Student: A methionine sits among leucines, isoleucines and a phenylalanine at this site on shikimate kinase from a Bacteroidia bacterium. What might a binder make of it?

The target: MRIYLIGYMGAGKSVLGRELALKMGFDFIDLDQMVELQKNQTISSIFETHGEATFREFEKEALLQTANLENTIISTGGGAPCFSDNINWMNENGLTVFLKVSLGKLFHRLTLSKKDRPLIKDKPDLDLMEFMIENLIQREEYYSKAKLVCEDDNLTSEMLFSIIQKETDYSK

The starting 79-residue minibinder: MKEELVKKALKLYEKKKKEFIAKYDVDKLTWEILELFGKVFLKKLEEAKNPEEYLEEFDENFEKIIKILEKREEKKKKQ

Predicted complex (target, then binder):
Amino acid sequence: MRIYLIGYMGAGKSVLGRELALKMGFDFIDLDQMVELQKNQTISSIFETHGEATFREFEKEALLQTANLENTIISTGGGAPCFSDNINWMNENGLTVFLKVSLGKLFHRLTLSKKDRPLIKDKPDLDLMEFMIENLIQREEYYSKAKLVCEDDNLTSEMLFSIIQKETDYSK
Amino acid sequence: MKEELVKKALKLYEKKKKEFIAKYDVDKLTWEILELFGKVFLKKLEEAKNPEEYLEEFDENFEKIIKILEKREEKKKKQ
């Protein structure tokens, strides 16, 4: 079984993904880290030196390689489902789970961590809000294509595991 | 003075919000966007060194948000 976690930046995909993987006895992959390791560059450096279009090519290449993995949780970057027909590919190759967090909570989390995120690191709060709103509206059609939508600002790995068990009839 | 500017800002925010929701059958994301804009705007007004300057920016910023939401509503009508 392959599980793809999707959602906007700040949704908690990597934290919940690592915890879920431990509970299920699965491996965990962060797709952004996979790209960084394969290219020996940070995501930020790839954007600066090659541009977004090149990063999206690298991202697609890394995504396709996950088809060789079993019993793995894959956390994806916020943009990954939105480019290159990736959401349809993920749906054909695994269980997509949209971690749907309220806009207010996403904004709060991003104001605390924006220095670590290349697209928003220099944005004042008003500019960050406008960027988030535009970006989320553009992306919502892709996130909504996930097989599972988990809309809970306080979602735990225990709750997520229970939801996945019910959906897939998975038992340890 | 600052209290009166905050009251004026709240009135303008509520007026524009009411105008938008009267025109569209809005969903949860639209409510969240409008609420977040109000919170960020009021926080910025309270922290501003020159609140009058920020009030002048309000209409420009809110109109940007309204245009984004209108585009989204038009997309929803097509599908």

Tutor: That is the target's M129, in a helical, hydrophobic patch bordered by acidic residues. The binder faces it with helices 2 and 3. Every structure and outcome here is computed, not measured.

Student: With the starting design as the template, our running best, what is the expected outcome of L36F+R72K?

Tutor: Probably diminished binding. On helix 2, F36 keeps leucine's contacts with the target's L103, F107 and M129 and adds G104, M132 and I133. On helix 3, however, K72 loses arginine's salt bridge to the target's E140, which may outweigh the extra packing.

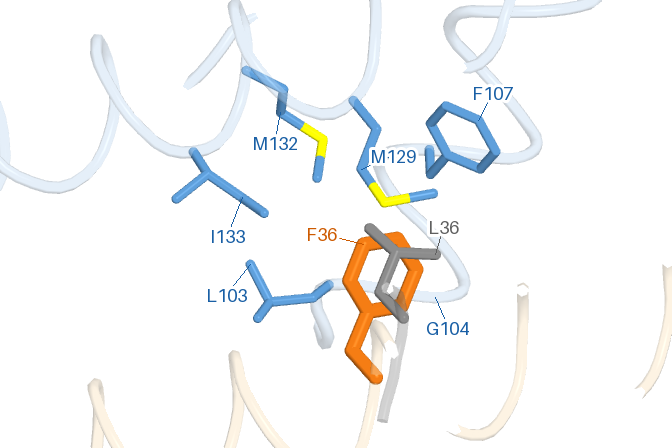
L36F beside target L103, F107 and M129, with the old side chain gray, the new one orange and target residues blue. Each close-up shows one of several predicted models, with close polar atoms joined by dashes; the discussion ignores those that don't recur across predictions.

Student: How would L29V+R72M affect complex formation?

Tutor: It is predicted to be strongly disfavoured, with no reliable docking arrangement. The binder's L29 only grazes the target, but methionine at 72 cannot pair with E140, so lost charge is again a suspect.

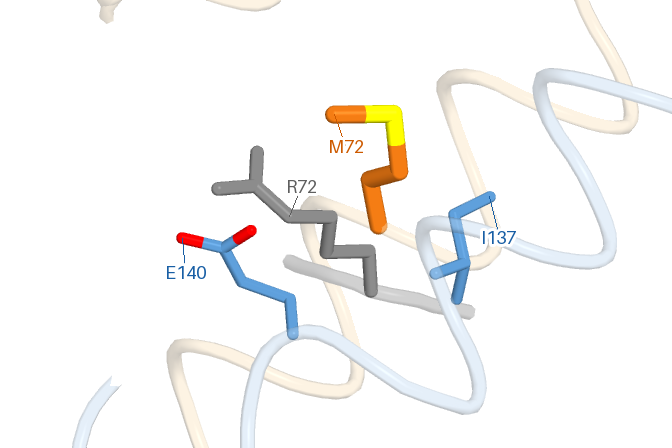
R72M with target I137 and E140.

Student: Is L36V+I68K expected to enhance or reduce affinity?

Tutor: Expected to reduce it. The shorter V36 keeps L103 and M129 but misses F107, perhaps leaving the patch underfilled. K68, on helix 3, touches the target's E134 as isoleucine does, gaining no salt bridge.

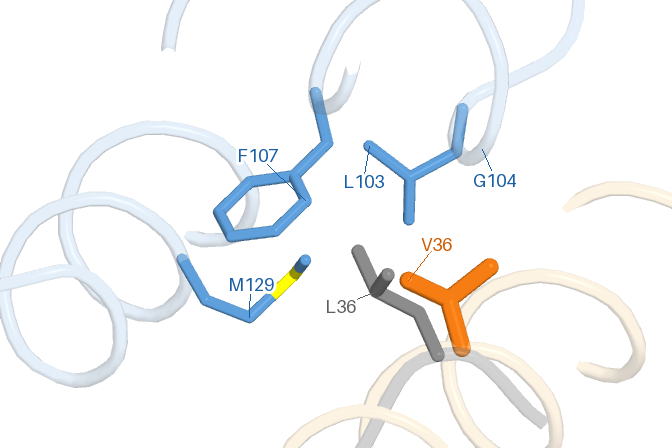
L36V with target L103, F107 and M129.

Student: Relative to the template, would K64N+I68Y be expected to raise or lower binding?

Tutor: Neither, most likely, so the template stays. N64 trades a salt bridge with the target's E130 for a hydrogen bond, while Y68 adds hydrogen bonds to E130 and E134. Gains and losses may cancel.

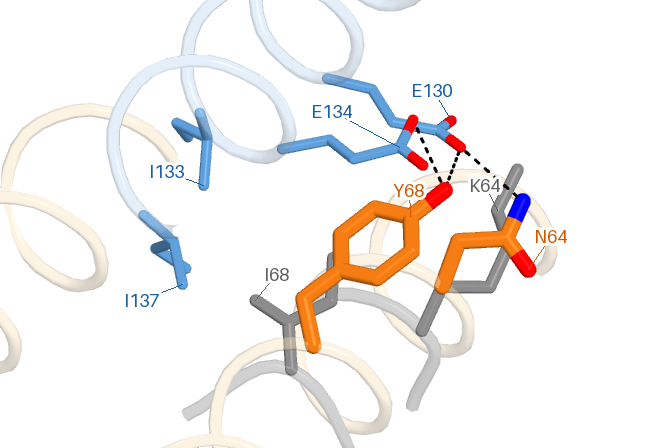
K64N+I68Y with target E130 and E134.

Student: Is E32K+I33P worth synthesizing for tighter binding?

Tutor: No, it is predicted to bind far worse, and no trustworthy pose emerges. In the template, E32 hydrogen-bonds to the backbone of target L103, and I33 nestles against L103, I133 and I137. Proline probably disrupts helix 2, though the lysine may also hurt.

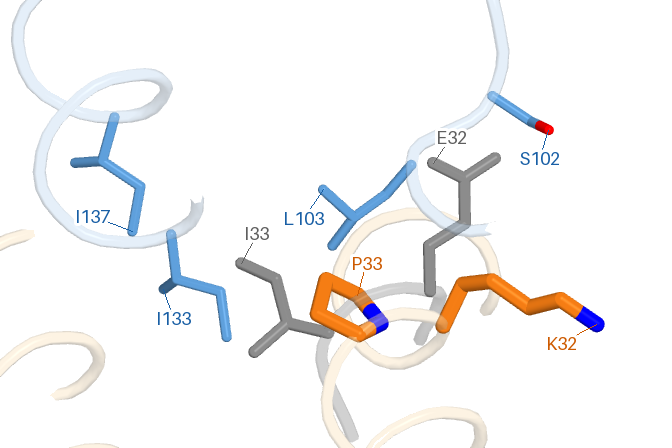
E32K+I33P laid onto the template's pose, with target S102, L103, I133 and I137.

Student: Which is predicted to bind more tightly, V40N+I65F or the template?

Tutor: The template, by a wide margin. Its V40, on helix 2, touches the target's F107, L126 and M129, whereas N40 retains only M129. A polar amide likely suits that greasy surface poorly. F65 extends from I133 to M129 and E130, but its own effect is unclear.

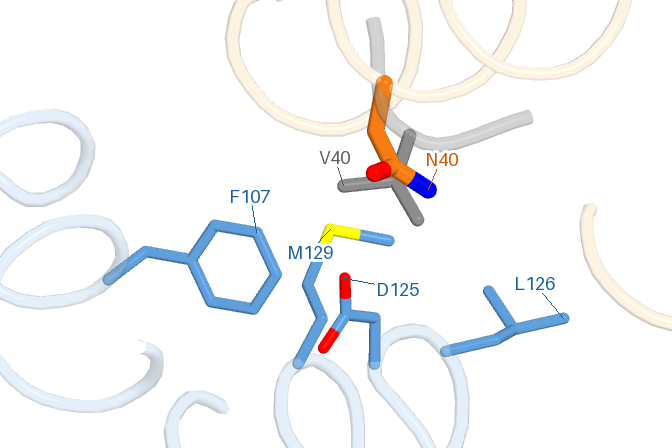
V40N with target F107, L126 and M129.

Student: What outcome is expected for L36I+F37N?

Tutor: Probably greatly diminished binding. I36 loses L103 and F107, and N37 only brushes the M129 that phenylalanine rests against. Both mutations thin the hydrophobic contact, a plausible cause.

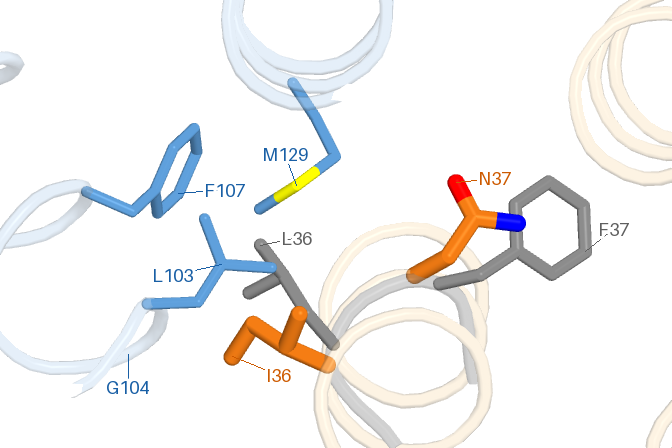
L36I+F37N with target L103, F107 and M129.

Student: What does K43P+L69K do to complex formation?

Tutor: It is predicted to be heavily disfavoured. P43 gives up a salt bridge to the target's D125 and may distort helix 2. On helix 3, K69 loses leucine's faint contact with I137.

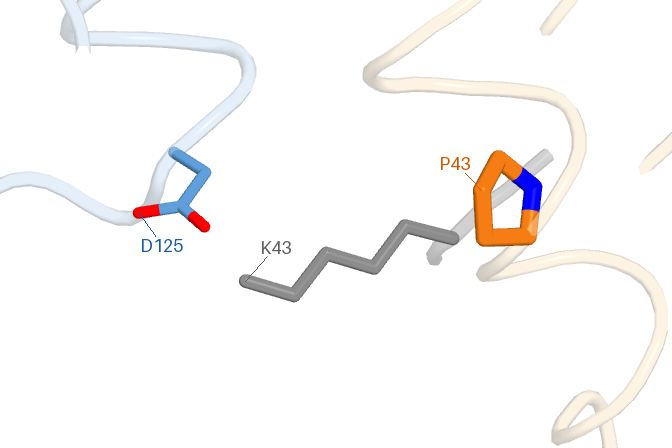
K43P with target D125.

Student: Should L29I+E32D be affinity-enhancing or affinity-reducing?

Tutor: Expected to be reducing. I29 settles against the target's L136, but D32, though touching L103, loses the backbone hydrogen bond and the S102 contact. Aspartate may simply be too short.

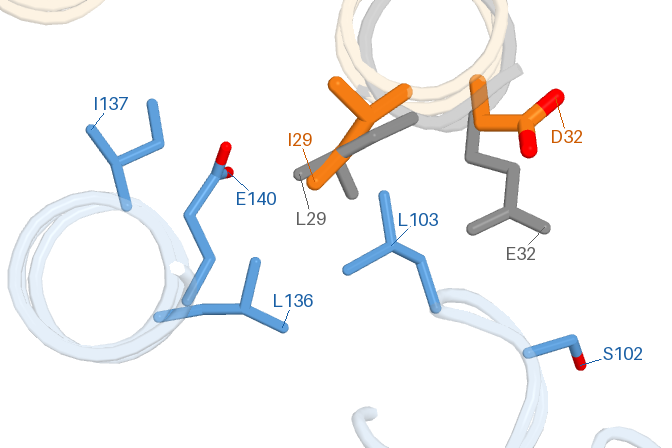
L29I+E32D with target S102, L103 and L136.

Student: Would F37W+K75R be expected to raise or lower binding?

Tutor: Raise it, most likely, so this becomes the template. W37 meets M129 as phenylalanine does, with a broader ring. R75, on helix 3, grazes I137 where lysine has no lasting contact, and the binder's F58 now meets L126. These small shifts do not clearly explain the gain.

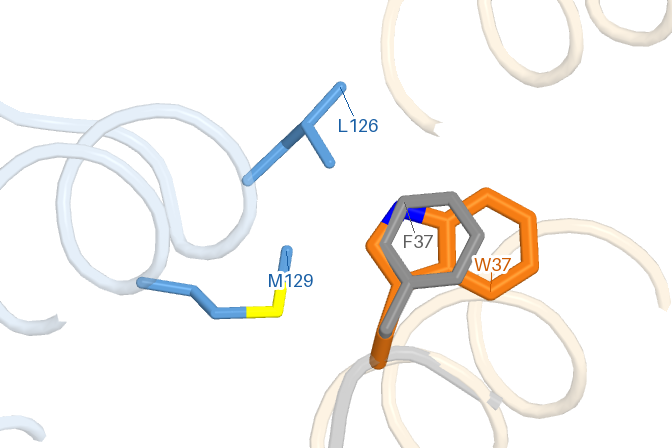
F37W with target L126 and M129.

Student: Is K28Y+W37L worth making?

Tutor: No, it probably binds much worse. Y28, on helix 2, forfeits lysine's salt bridge to E151 on a target strand. L37 still touches M129, but presumably covers less of it. Either could be responsible.

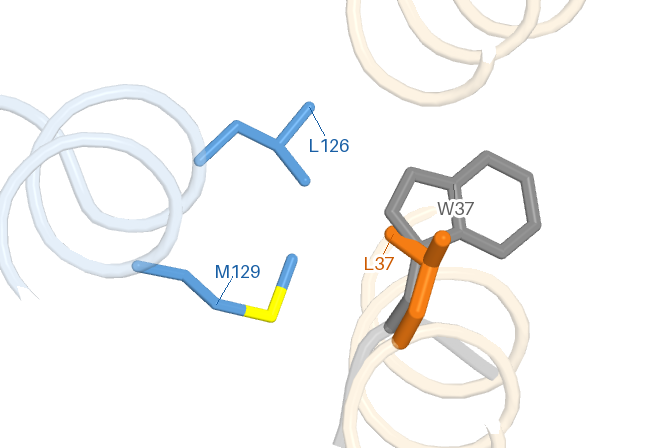
W37L with target L126 and M129.

Student: Between K28E+K64R and the template, which has the tighter predicted binding?

Tutor: The template. R64 preserves the salt bridge to E130, while E28 loses the one to E151 and carries the same charge as that glutamate. Position 28 looks the likelier cause.

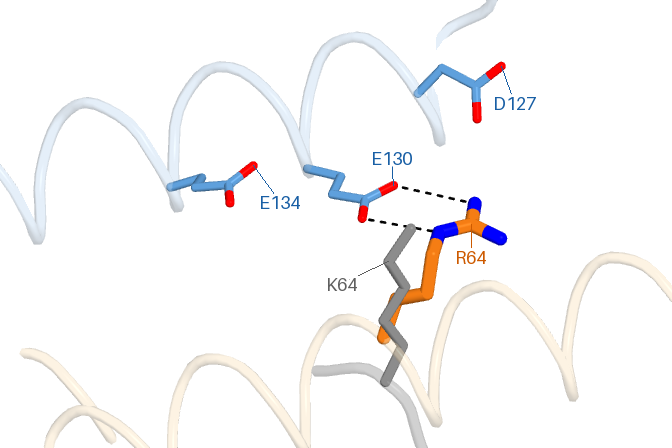
K64R with target D127, E130 and E134.

Student: What should I expect from N61R+I68L?

Tutor: Probably improved binding, and both mutations join the template. On helix 3, R61 keeps asparagine's L126 contact and adds salt bridges to the target's D127 and E130, a natural match for a long, positive side chain. L68 touches I137 as well as E134. The binder's W37 also gains a hydrogen bond to E130 and its F41 meets L126, although K43 lets go of D125.

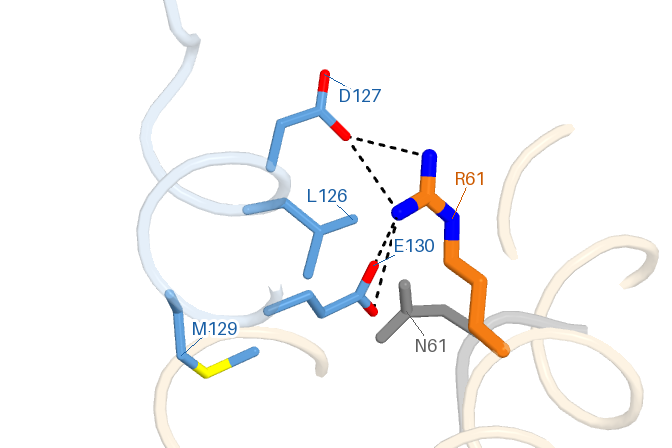
N61R with target L126, D127 and E130.

Student: How does E32Q+Y54K bear on complex formation?

Tutor: It is predicted to be favoured, so this is the new template. Q32 keeps the S102 contact and the hydrogen bond to L103's backbone, while K54 skims L126 as tyrosine does. The binder's K44 gains a salt bridge to D125. Both mutations make the binder more positive, which may suit this acidic site.

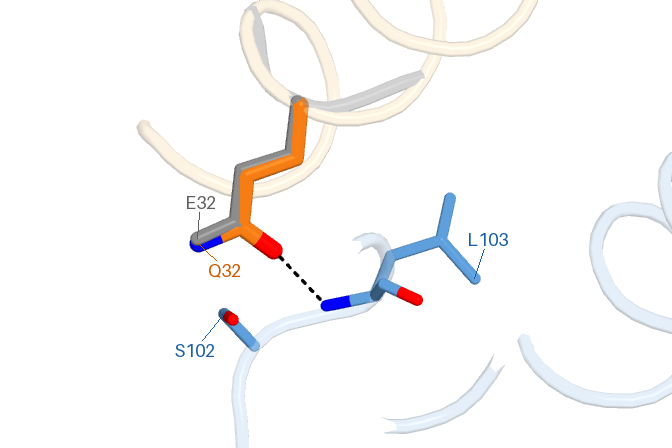
E32Q with target S102 and L103.

Student: Is I33S+F58I expected to enhance affinity or reduce it?

Tutor: Expected to reduce it sharply. Small, polar S33 keeps I133 but loses L103 and I137, probably leaving a hydrophobic gap. I58 only grazes L126, where the template's phenylalanine has no stable contact.

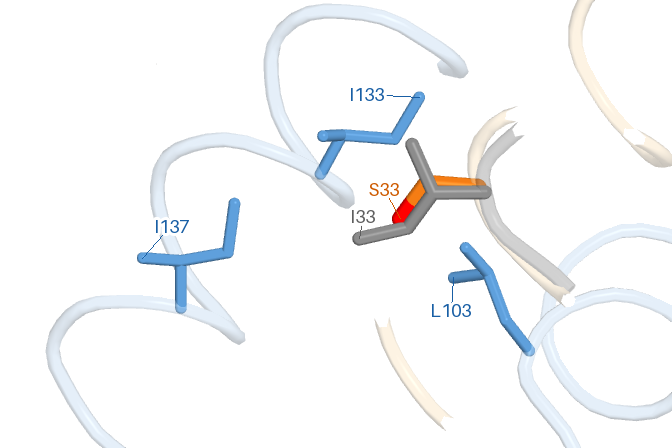
I33S with target L103, I133 and I137.

Student: Which design comes out best?

Tutor: The one carrying E32Q+F37W+Y54K+N61R+I68L+K75R, predicted to bind far better than the start, with a confidently modelled interface.

Its sequence: MKEELVKKALKLYEKKKKEFIAKYDVDKLTWQILELWGKVFLKKLEEAKNPEEKLEEFDERFEKIIKLLEKREERKKKQ

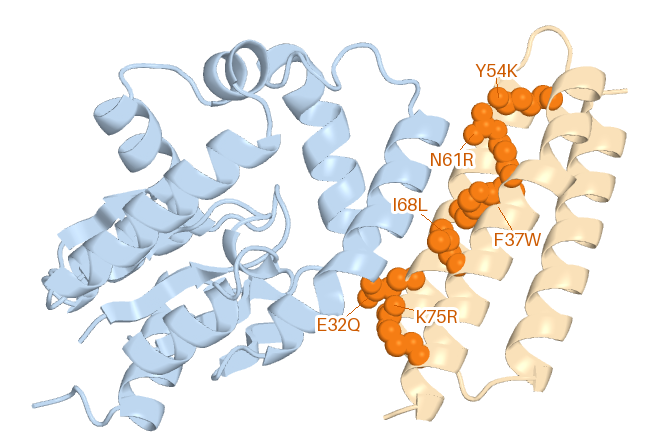
The final complex, with the target pale blue, the binder pale orange and side chains that differ from the start as orange spheres.

Student: So what does this target want from a binder?

Tutor: The predictions favor a hydrophobic centre with a positive rim, though paired mutations make individual credit uncertain. On the binder, I33, L36, V40 and I65 cover the patch formed by the target's L103, F107, L126, M129 and I133, with a large aromatic at 37 against M129 and F41 beside L126. Around them, binder K28 pairs with target E151, K44 with D125, R61 with D127 and E130, and R72 and R75 with E140. Position 32 seems to need glutamine's or glutamate's reach to the L103 backbone.

The predictions argue against prolines in helix 2, small or polar replacements in the centre, swapping out L36, and losing K28 or R72.